# A nanobody against an acyl carrier protein

The target was an acyl carrier protein from Acidobacteriota: MLFRRYSVSTEEIQQRCIQLIAEQKQILPEAITPATTFNELNVDSLDRVTLAFDVEEIYGIAIPESSLATIHSVGDMAEGIEKAIAMKQADATHTAGEA

Starting nanobody (both chains numbered sequentially): EVQLVESGGGLVQTGGSLRLSCTASGSIFIFRAMGWYRQVPGTQYELVAGIVDDRYIVYEDSVKGRFTISRDNAKNTLYLQMNSLKPEDTGMYYCAGRSRGGASLSWGQGTQVTVSS

This is the structural model for those sequences.
Amino acid sequence: MLFRRYSVSTEEIQQRCIQLIAEQKQILPEAITPATTFNELNVDSLDRVTLAFDVEEIYGIAIPESSLATIHSVGDMAEGIEKAIAMKQADATHTAGEA
Amino acid sequence: EVQLVESGGGLVQTGGSLRLSCTASGSIFIFRAMGWYRQVPGTQYELVAGIVDDRYIVYEDSVKGRFTISRDNAKNTLYLQMNSLKPEDTGMYYCAGRSRGGASLSWGQGTQVTVSS
């Protein structure tokens, strides 16, 4: 039953980010690609923090505020999320194995 | 749907102060983020100040040190204290709130702030 860890593909993370932004900015998801920048989408600093907090809650991860300053595109955000998920899964597996 | 209504705008001289209020028709706890935006006709909306989860606050550079955003969850009200007002601060000010998950956006109808020289 529990023979699989939480598994999220890069494409799944990218699509989730695209959908969140599309809903936030009221644009078609088809107009957004991983290469699309937040500036092109008029995603302001409040929007970025809001998205980050939404993502933290969705995936149960922590996104450092310093990372927000380096994220310029949808793809950058998705990559950061993927790395944070991988770190969380590695920590959880290690902690559970030590019990 | 939660409705947002702004108040407190008006005409004020340079150097003056105004306090904007944004009162919600229901609990503002549903909003992860709330903020104040402004627009001068013919320009894009610009973020003035925002607050996320009652802990992370952002300000536009031109208002830092002069404006203070705050939120009173018991009164379901968002505030913007505007001090040392300049003619450049003239515009229509809107309160906005966004729920968790990014799906819901509420905007008020706006309140006019006019700063005379």

All structures and outcomes described here are unverified predictions, computed rather than measured.

## Val58→Glu

Per the model, binding after Val58→Glu moved neither up nor down. In the binder's CDR2, valine had packed against target Leu46, whereas glutamate hydrogen-bonded to target Ser45. A polar contact apparently made up for a hydrophobic one, and the starting design remained the reference.

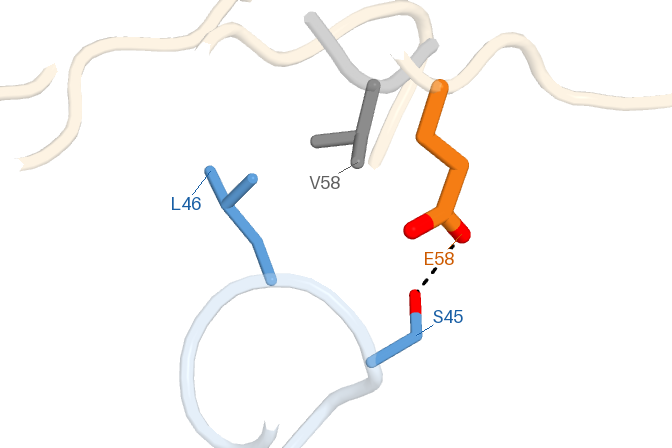
Val58→Glu beside target Ser45 and Leu46, with the old side chain gray, the new one orange and target residues blue. Each close-up shows one of several predicted models, with close polar atoms joined by dashes; the text goes by what most predictions agree on, which may be fewer bonds.

## Arg55→Tyr/Arg98→Lys

With Arg55→Tyr/Arg98→Lys, the binder was expected to bind more tightly. Tyr55 in CDR2 lay against target Phe53, as arginine had. In CDR3, Lys98 still touched target Gln24 but exchanged a hydrogen bond to its backbone for a salt bridge with target Asp47. Either the aromatic pairing or the charge pairing could have helped. This variant became the reference.

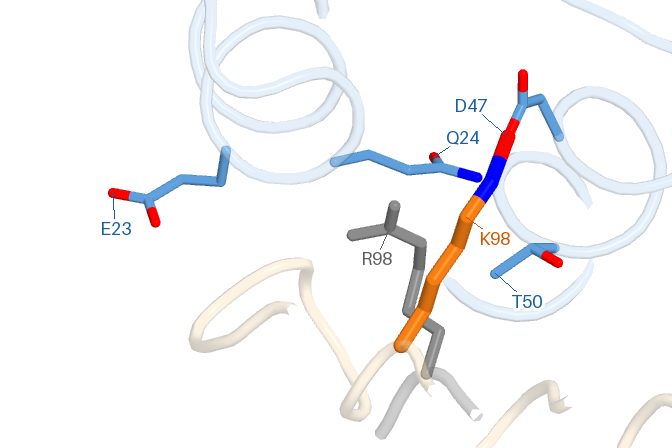
Arg98→Lys among target Glu23, Gln24, Asp47 and Thr50.

## Asp53→Asn

Put simply, Asp53→Asn left the predicted grip as it was. These similarly sized side chains both rested on target Phe53, suggesting that this CDR2 contact did not need a charge. The change was not kept.

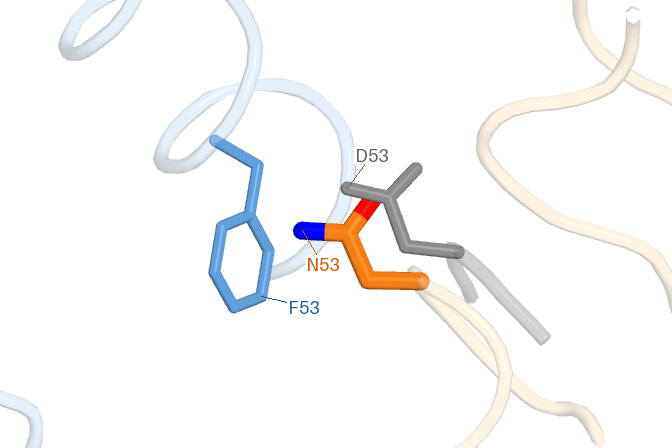
Asp53→Asn next to target Phe53.

## Asp53→Tyr/Gly101→Trp

Predicted binding by the Asp53→Tyr/Gly101→Trp variant trailed that of the reference. Tyr53 maintained contact with target Phe53, but Trp101 in CDR3 lost glycine's backbone hydrogen bond to target Asp54 and found no lasting partner. Binder Arg32 and Ala33 also left target Thr50. The added bulk may have disturbed the fit, and both changes were dropped.

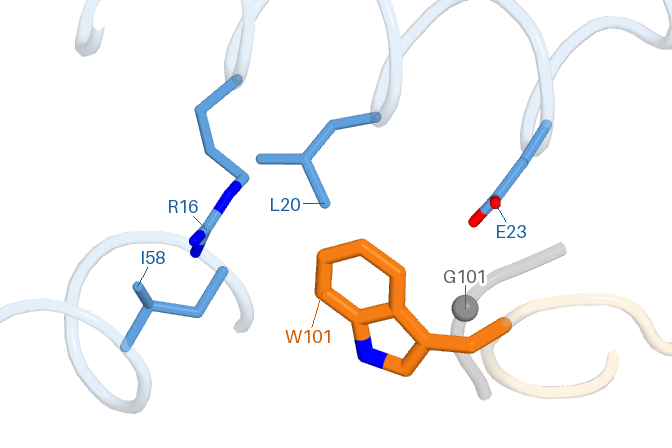
Gly101→Trp near target Arg16, Leu20, Glu23 and Ile58, with the old binder laid onto the new pose.

## Gly50→Pro/Gly101→Asn

When Gly50→Pro/Gly101→Asn was modeled, the complex was about as stable as before, although the binder shifted. Pro50 in CDR2 packed against target Val49, and binder Tyr56 gained a hydrogen bond to target Glu56. However, Asn101 lost the backbone bond to target Asp54, and binder Arg32 parted from target Phe53 and Glu57. Gains and losses seemed to cancel, and the reference stood.

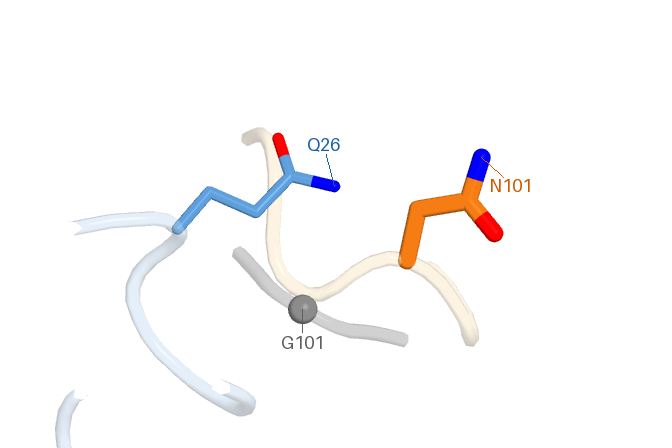
Gly101→Asn near target Gln26, with the old binder laid onto the new pose.

## Met34→Leu/Val52→Ile

Per the model, binding fell after Met34→Leu/Val52→Ile. Leu34 in CDR1 only grazed target Leu46, like methionine before it. Ile52 in CDR2 kept valine's contacts with target Val49 and Phe53 and added Leu46. These contacts did not explain the decline, and neither change was retained.

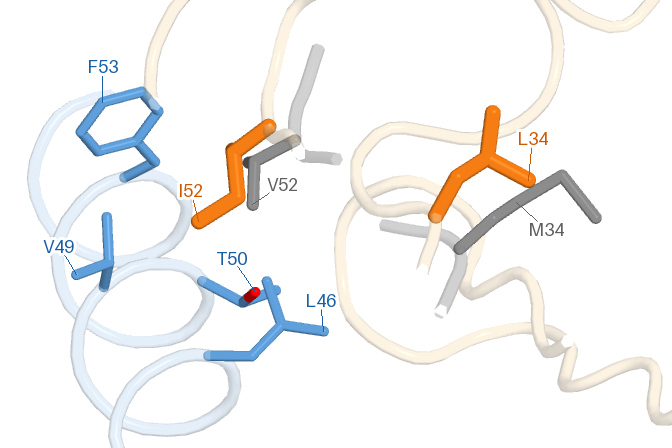
Val52→Ile and Met34→Leu facing target Leu46, Val49, Thr50 and Phe53.

## Tyr56→Ser

With Tyr56→Ser, the binder was expected to bind far less tightly, and it could no longer be placed reliably on the target. The CDR2 tyrosine had covered target Val49 and Phe53. Serine was probably too short to reach this hydrophobic patch, and the change was rejected.

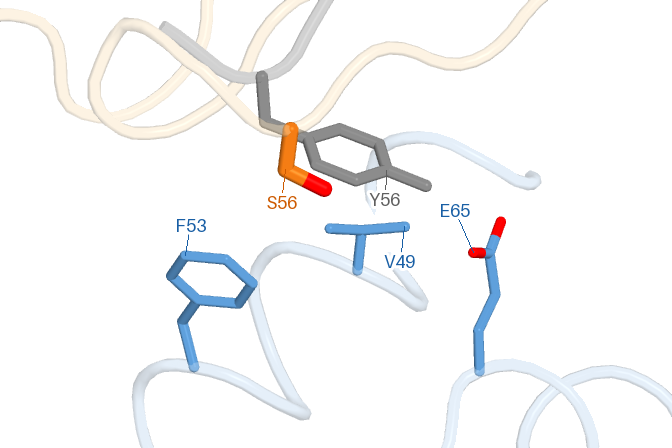
Tyr56→Ser with target Val49, Phe53 and Glu65.

## Val58→Ile/Lys98→Met

Val58→Ile/Lys98→Met made the modeled binder stick about as well as before. Where valine had only brushed target Ser45, Ile58 packed against Ser45, Leu46 and Val49. Met98 gave up the salt bridge to target Asp47 but touched Gln24 and Leu46. Extra packing may have offset the lost charge pair. The reference was unchanged.

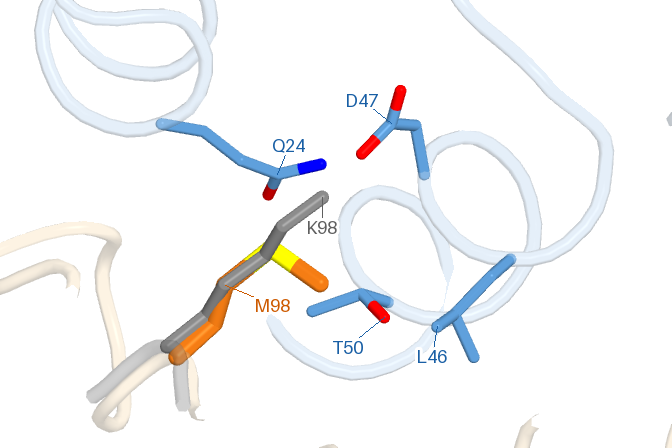
Lys98→Met among target Gln24, Leu46, Asp47 and Thr50.

## Tyr55→Arg/Gly101→Ser

Computed binding by the Tyr55→Arg/Gly101→Ser variant fell short of the reference. The restored Arg55 did not regain its original contact with target Phe53, while Ser101 lost the backbone bond to target Asp54 and merely skimmed Glu23. Either loss could have mattered, and the pair was discarded.

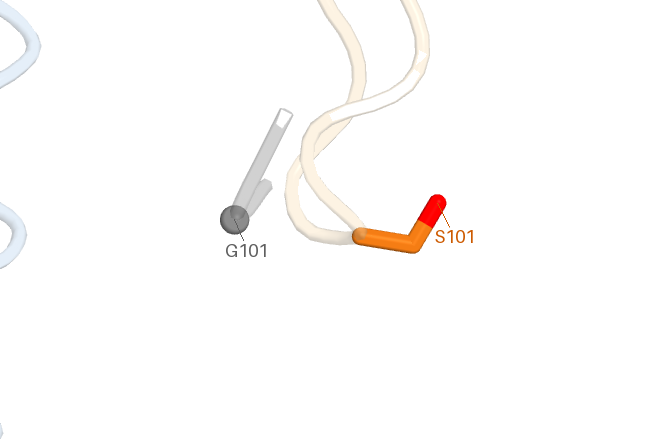
Gly101→Ser, with the old binder laid onto the new pose and no target residue close enough to be drawn.

## Tyr56→Lys/Val58→Ala/Ala103→Gln

When Tyr56→Lys/Val58→Ala/Ala103→Gln was modeled, the complex was stabilized in a shifted pose. Lys56 lay against target Phe53 and formed a salt bridge with Glu57, a partner that binder Arg32 relinquished. Unlike serine, lysine offered a long hydrocarbon stem with a positive tip, which plausibly suited a ring beside an acid.

Ala58 settled against target Val49 and Phe53, and the previously unengaged CDR3 position 103 hydrogen-bonded to target Lys25. In the binder's framework, Tyr37 bonded to the backbone of target Leu46, and Lys64 paired with target Glu65. No single change could be credited, and all three entered the reference.

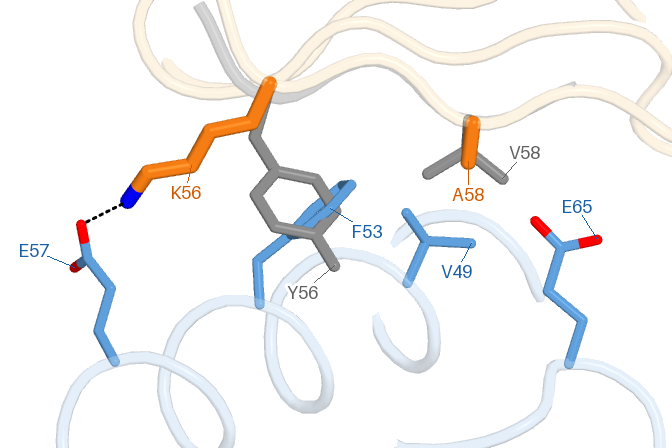
Tyr56→Lys and Val58→Ala with target Val49, Phe53, Glu57 and Glu65, the old binder laid onto the new pose.

## Arg32→Gly/Tyr55→Asp

Per the model, binding dropped sharply after Arg32→Gly/Tyr55→Asp. Glycine removed the CDR1 salt bridge to target Asp54, and Asp55 lost tyrosine's slight contact with target Glu57. Both changes made the binder more negative opposite an acidic surface, a likely reason for the decline. Neither was kept.

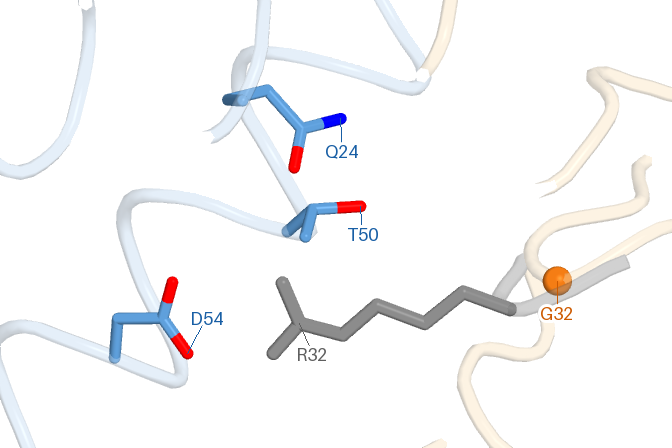
Arg32→Gly near target Gln24, Thr50 and Asp54.

## Ile57→Leu

With Ile57→Leu, the binder was expected to bind about as tightly. Both isomers only grazed target Phe53 from CDR2, so their branching probably mattered little. Isoleucine stayed.

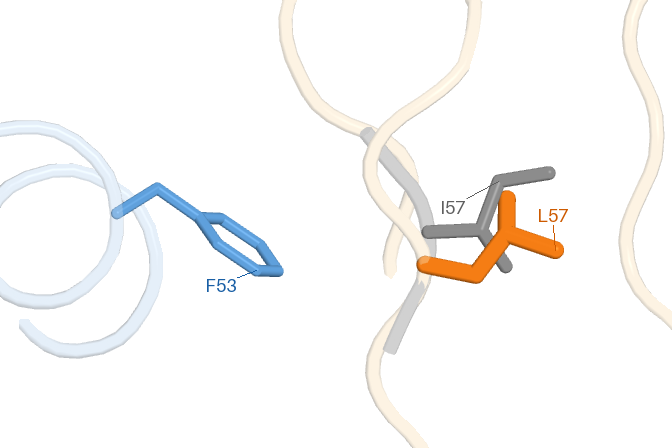
Ile57→Leu beside target Phe53.

## Ile57→Leu/Tyr59→Phe

In short, Ile57→Leu/Tyr59→Phe left predicted adhesion much the same. Leu57 again brushed target Phe53, and CDR2 position 59 stayed at the fringe of target Glu65 with or without its hydroxyl. Binder Gln103 lost its bond to the backbone of target Lys25 at no evident cost. The reference stood.

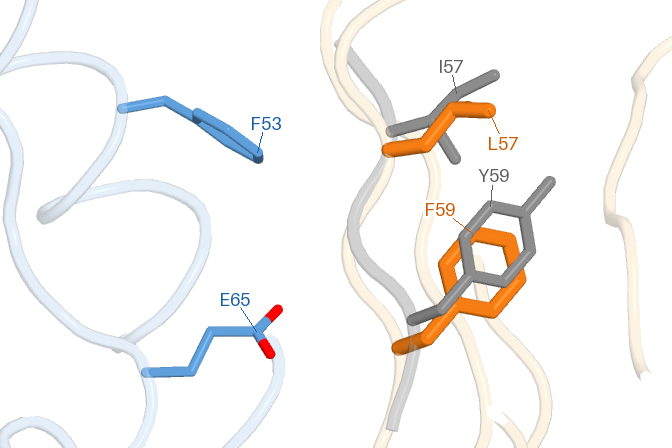
Ile57→Leu and Tyr59→Phe with target Phe53 and Glu65.

## Leu105→Pro

Predicted binding by the Leu105→Pro variant surpassed that of the reference. The CDR3 leucine had lightly touched target Asp44 and Leu46, whereas proline made no persistent contact. Binder Tyr37 gained a hydrogen bond to target Asp44, while Gln103 lost its bond to the backbone of target Lys25. The benefit was presumably indirect, with proline restraining the loop or leaving room around Asp44. This variant became the reference.

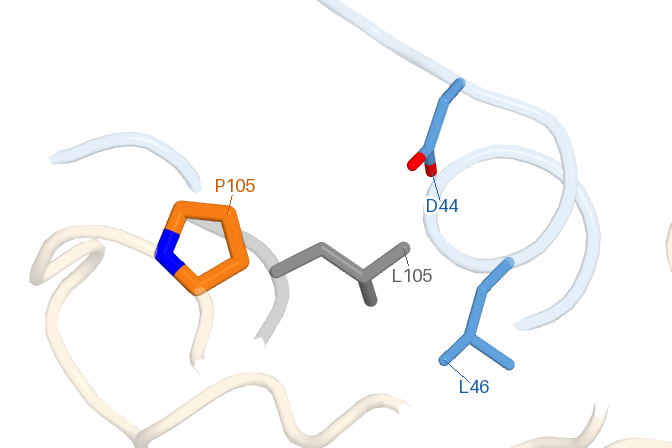
Leu105→Pro near target Asp44 and Leu46.

## Met34→Gln/Gly50→Glu/Gly102→Tyr

When Met34→Gln/Gly50→Glu/Gly102→Tyr was modeled, the complex was greatly destabilized and took a different pose. Positions 34 and 50 lost their light contacts with target Leu46, and Glu50 ended up against target His94, near the like charge of Asp91. Tyr102 in CDR3 lost glycine's backbone bond to target Gln24. Polar groups facing a leucine, or bulk in the loop, may have spoiled the original fit. All three changes were dropped.

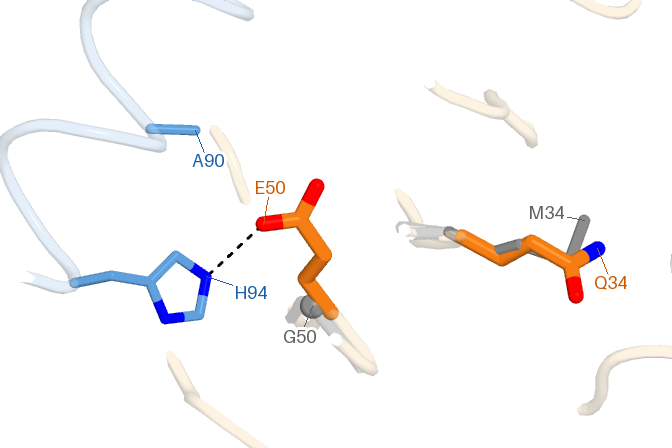
Gly50→Glu and Met34→Gln with target Ala90 and His94, the old binder laid onto the new pose.

## Gly35→Met/Ile57→Leu/Gly101→Lys

Per the model, binding fell steeply after Gly35→Met/Ile57→Leu/Gly101→Lys, and no dependable pose emerged. Gly35 in CDR1 had sat near target Leu46, and Gly101 near target Glu23, Gln24 and Gln26. Since Ile57→Leu alone had been neutral, crowding at one or both glycine sites was the likelier cause. The variant was rejected.

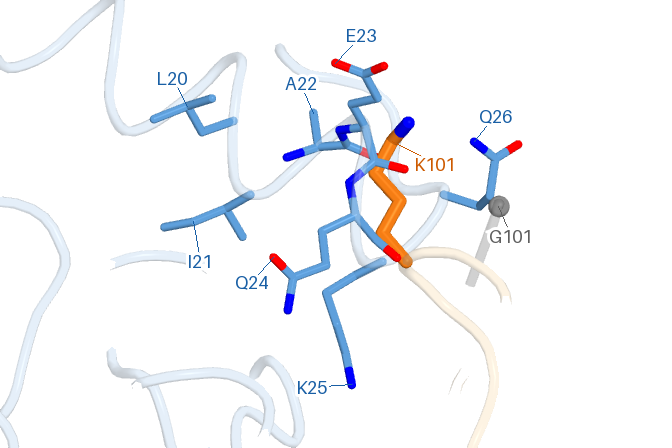
Gly101→Lys beside target Leu20 through Gln26, with the variant laid onto the earlier design's pose.

## What the predictions favor

The best design carried Arg55→Tyr/Tyr56→Lys/Val58→Ala/Arg98→Lys/Ala103→Gln/Leu105→Pro. It was predicted to bind far better than the starting nanobody, with a confidently modeled interface.

Final sequence: EVQLVESGGGLVQTGGSLRLSCTASGSIFIFRAMGWYRQVPGTQYELVAGIVDDYKIAYEDSVKGRFTISRDNAKNTLYLQMNSLKPEDTGMYYCAGKSRGGQSPSWGQGTQVTVSS

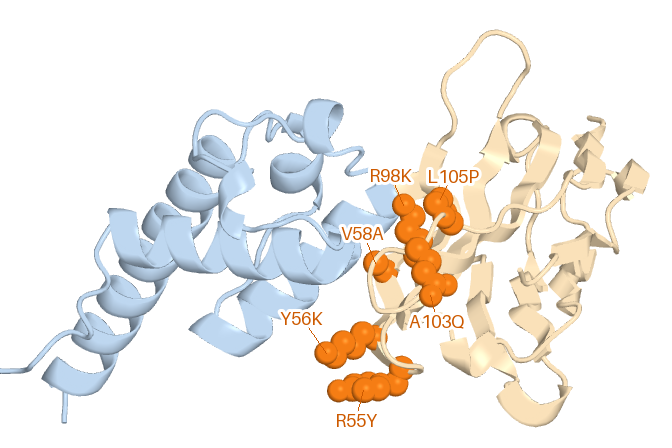
The final complex, with the target pale blue, the binder pale orange and side chains that differ from the start as orange spheres.

The predictions favored a binder that covered the target's helical patch of Leu46, Val49, Thr50 and Phe53 with small or medium hydrophobic side chains, here Ala33, Leu47, Val52 and Ala58. Binder position 56 appeared to need a side chain long enough to reach target Phe53.

Around that patch, they favored positive charges facing the target's acids: binder Arg32 with Asp54, Lys56 with Glu57, and Lys98 with Asp44 and Asp47. Hydrogen bonds completed the interface, from binder Tyr37 to target Asp44 and the Leu46 backbone, and between the backbones of binder Gly102 and target Gln24. Proline at binder position 105 helped without a steady contact of its own.

The predictions argued against serine at binder position 56 and against making the 32/55 pair more negative. Large replacements for binder glycines 35, 50, 101 and 102 also looked risky, although these were only ever tried alongside other changes.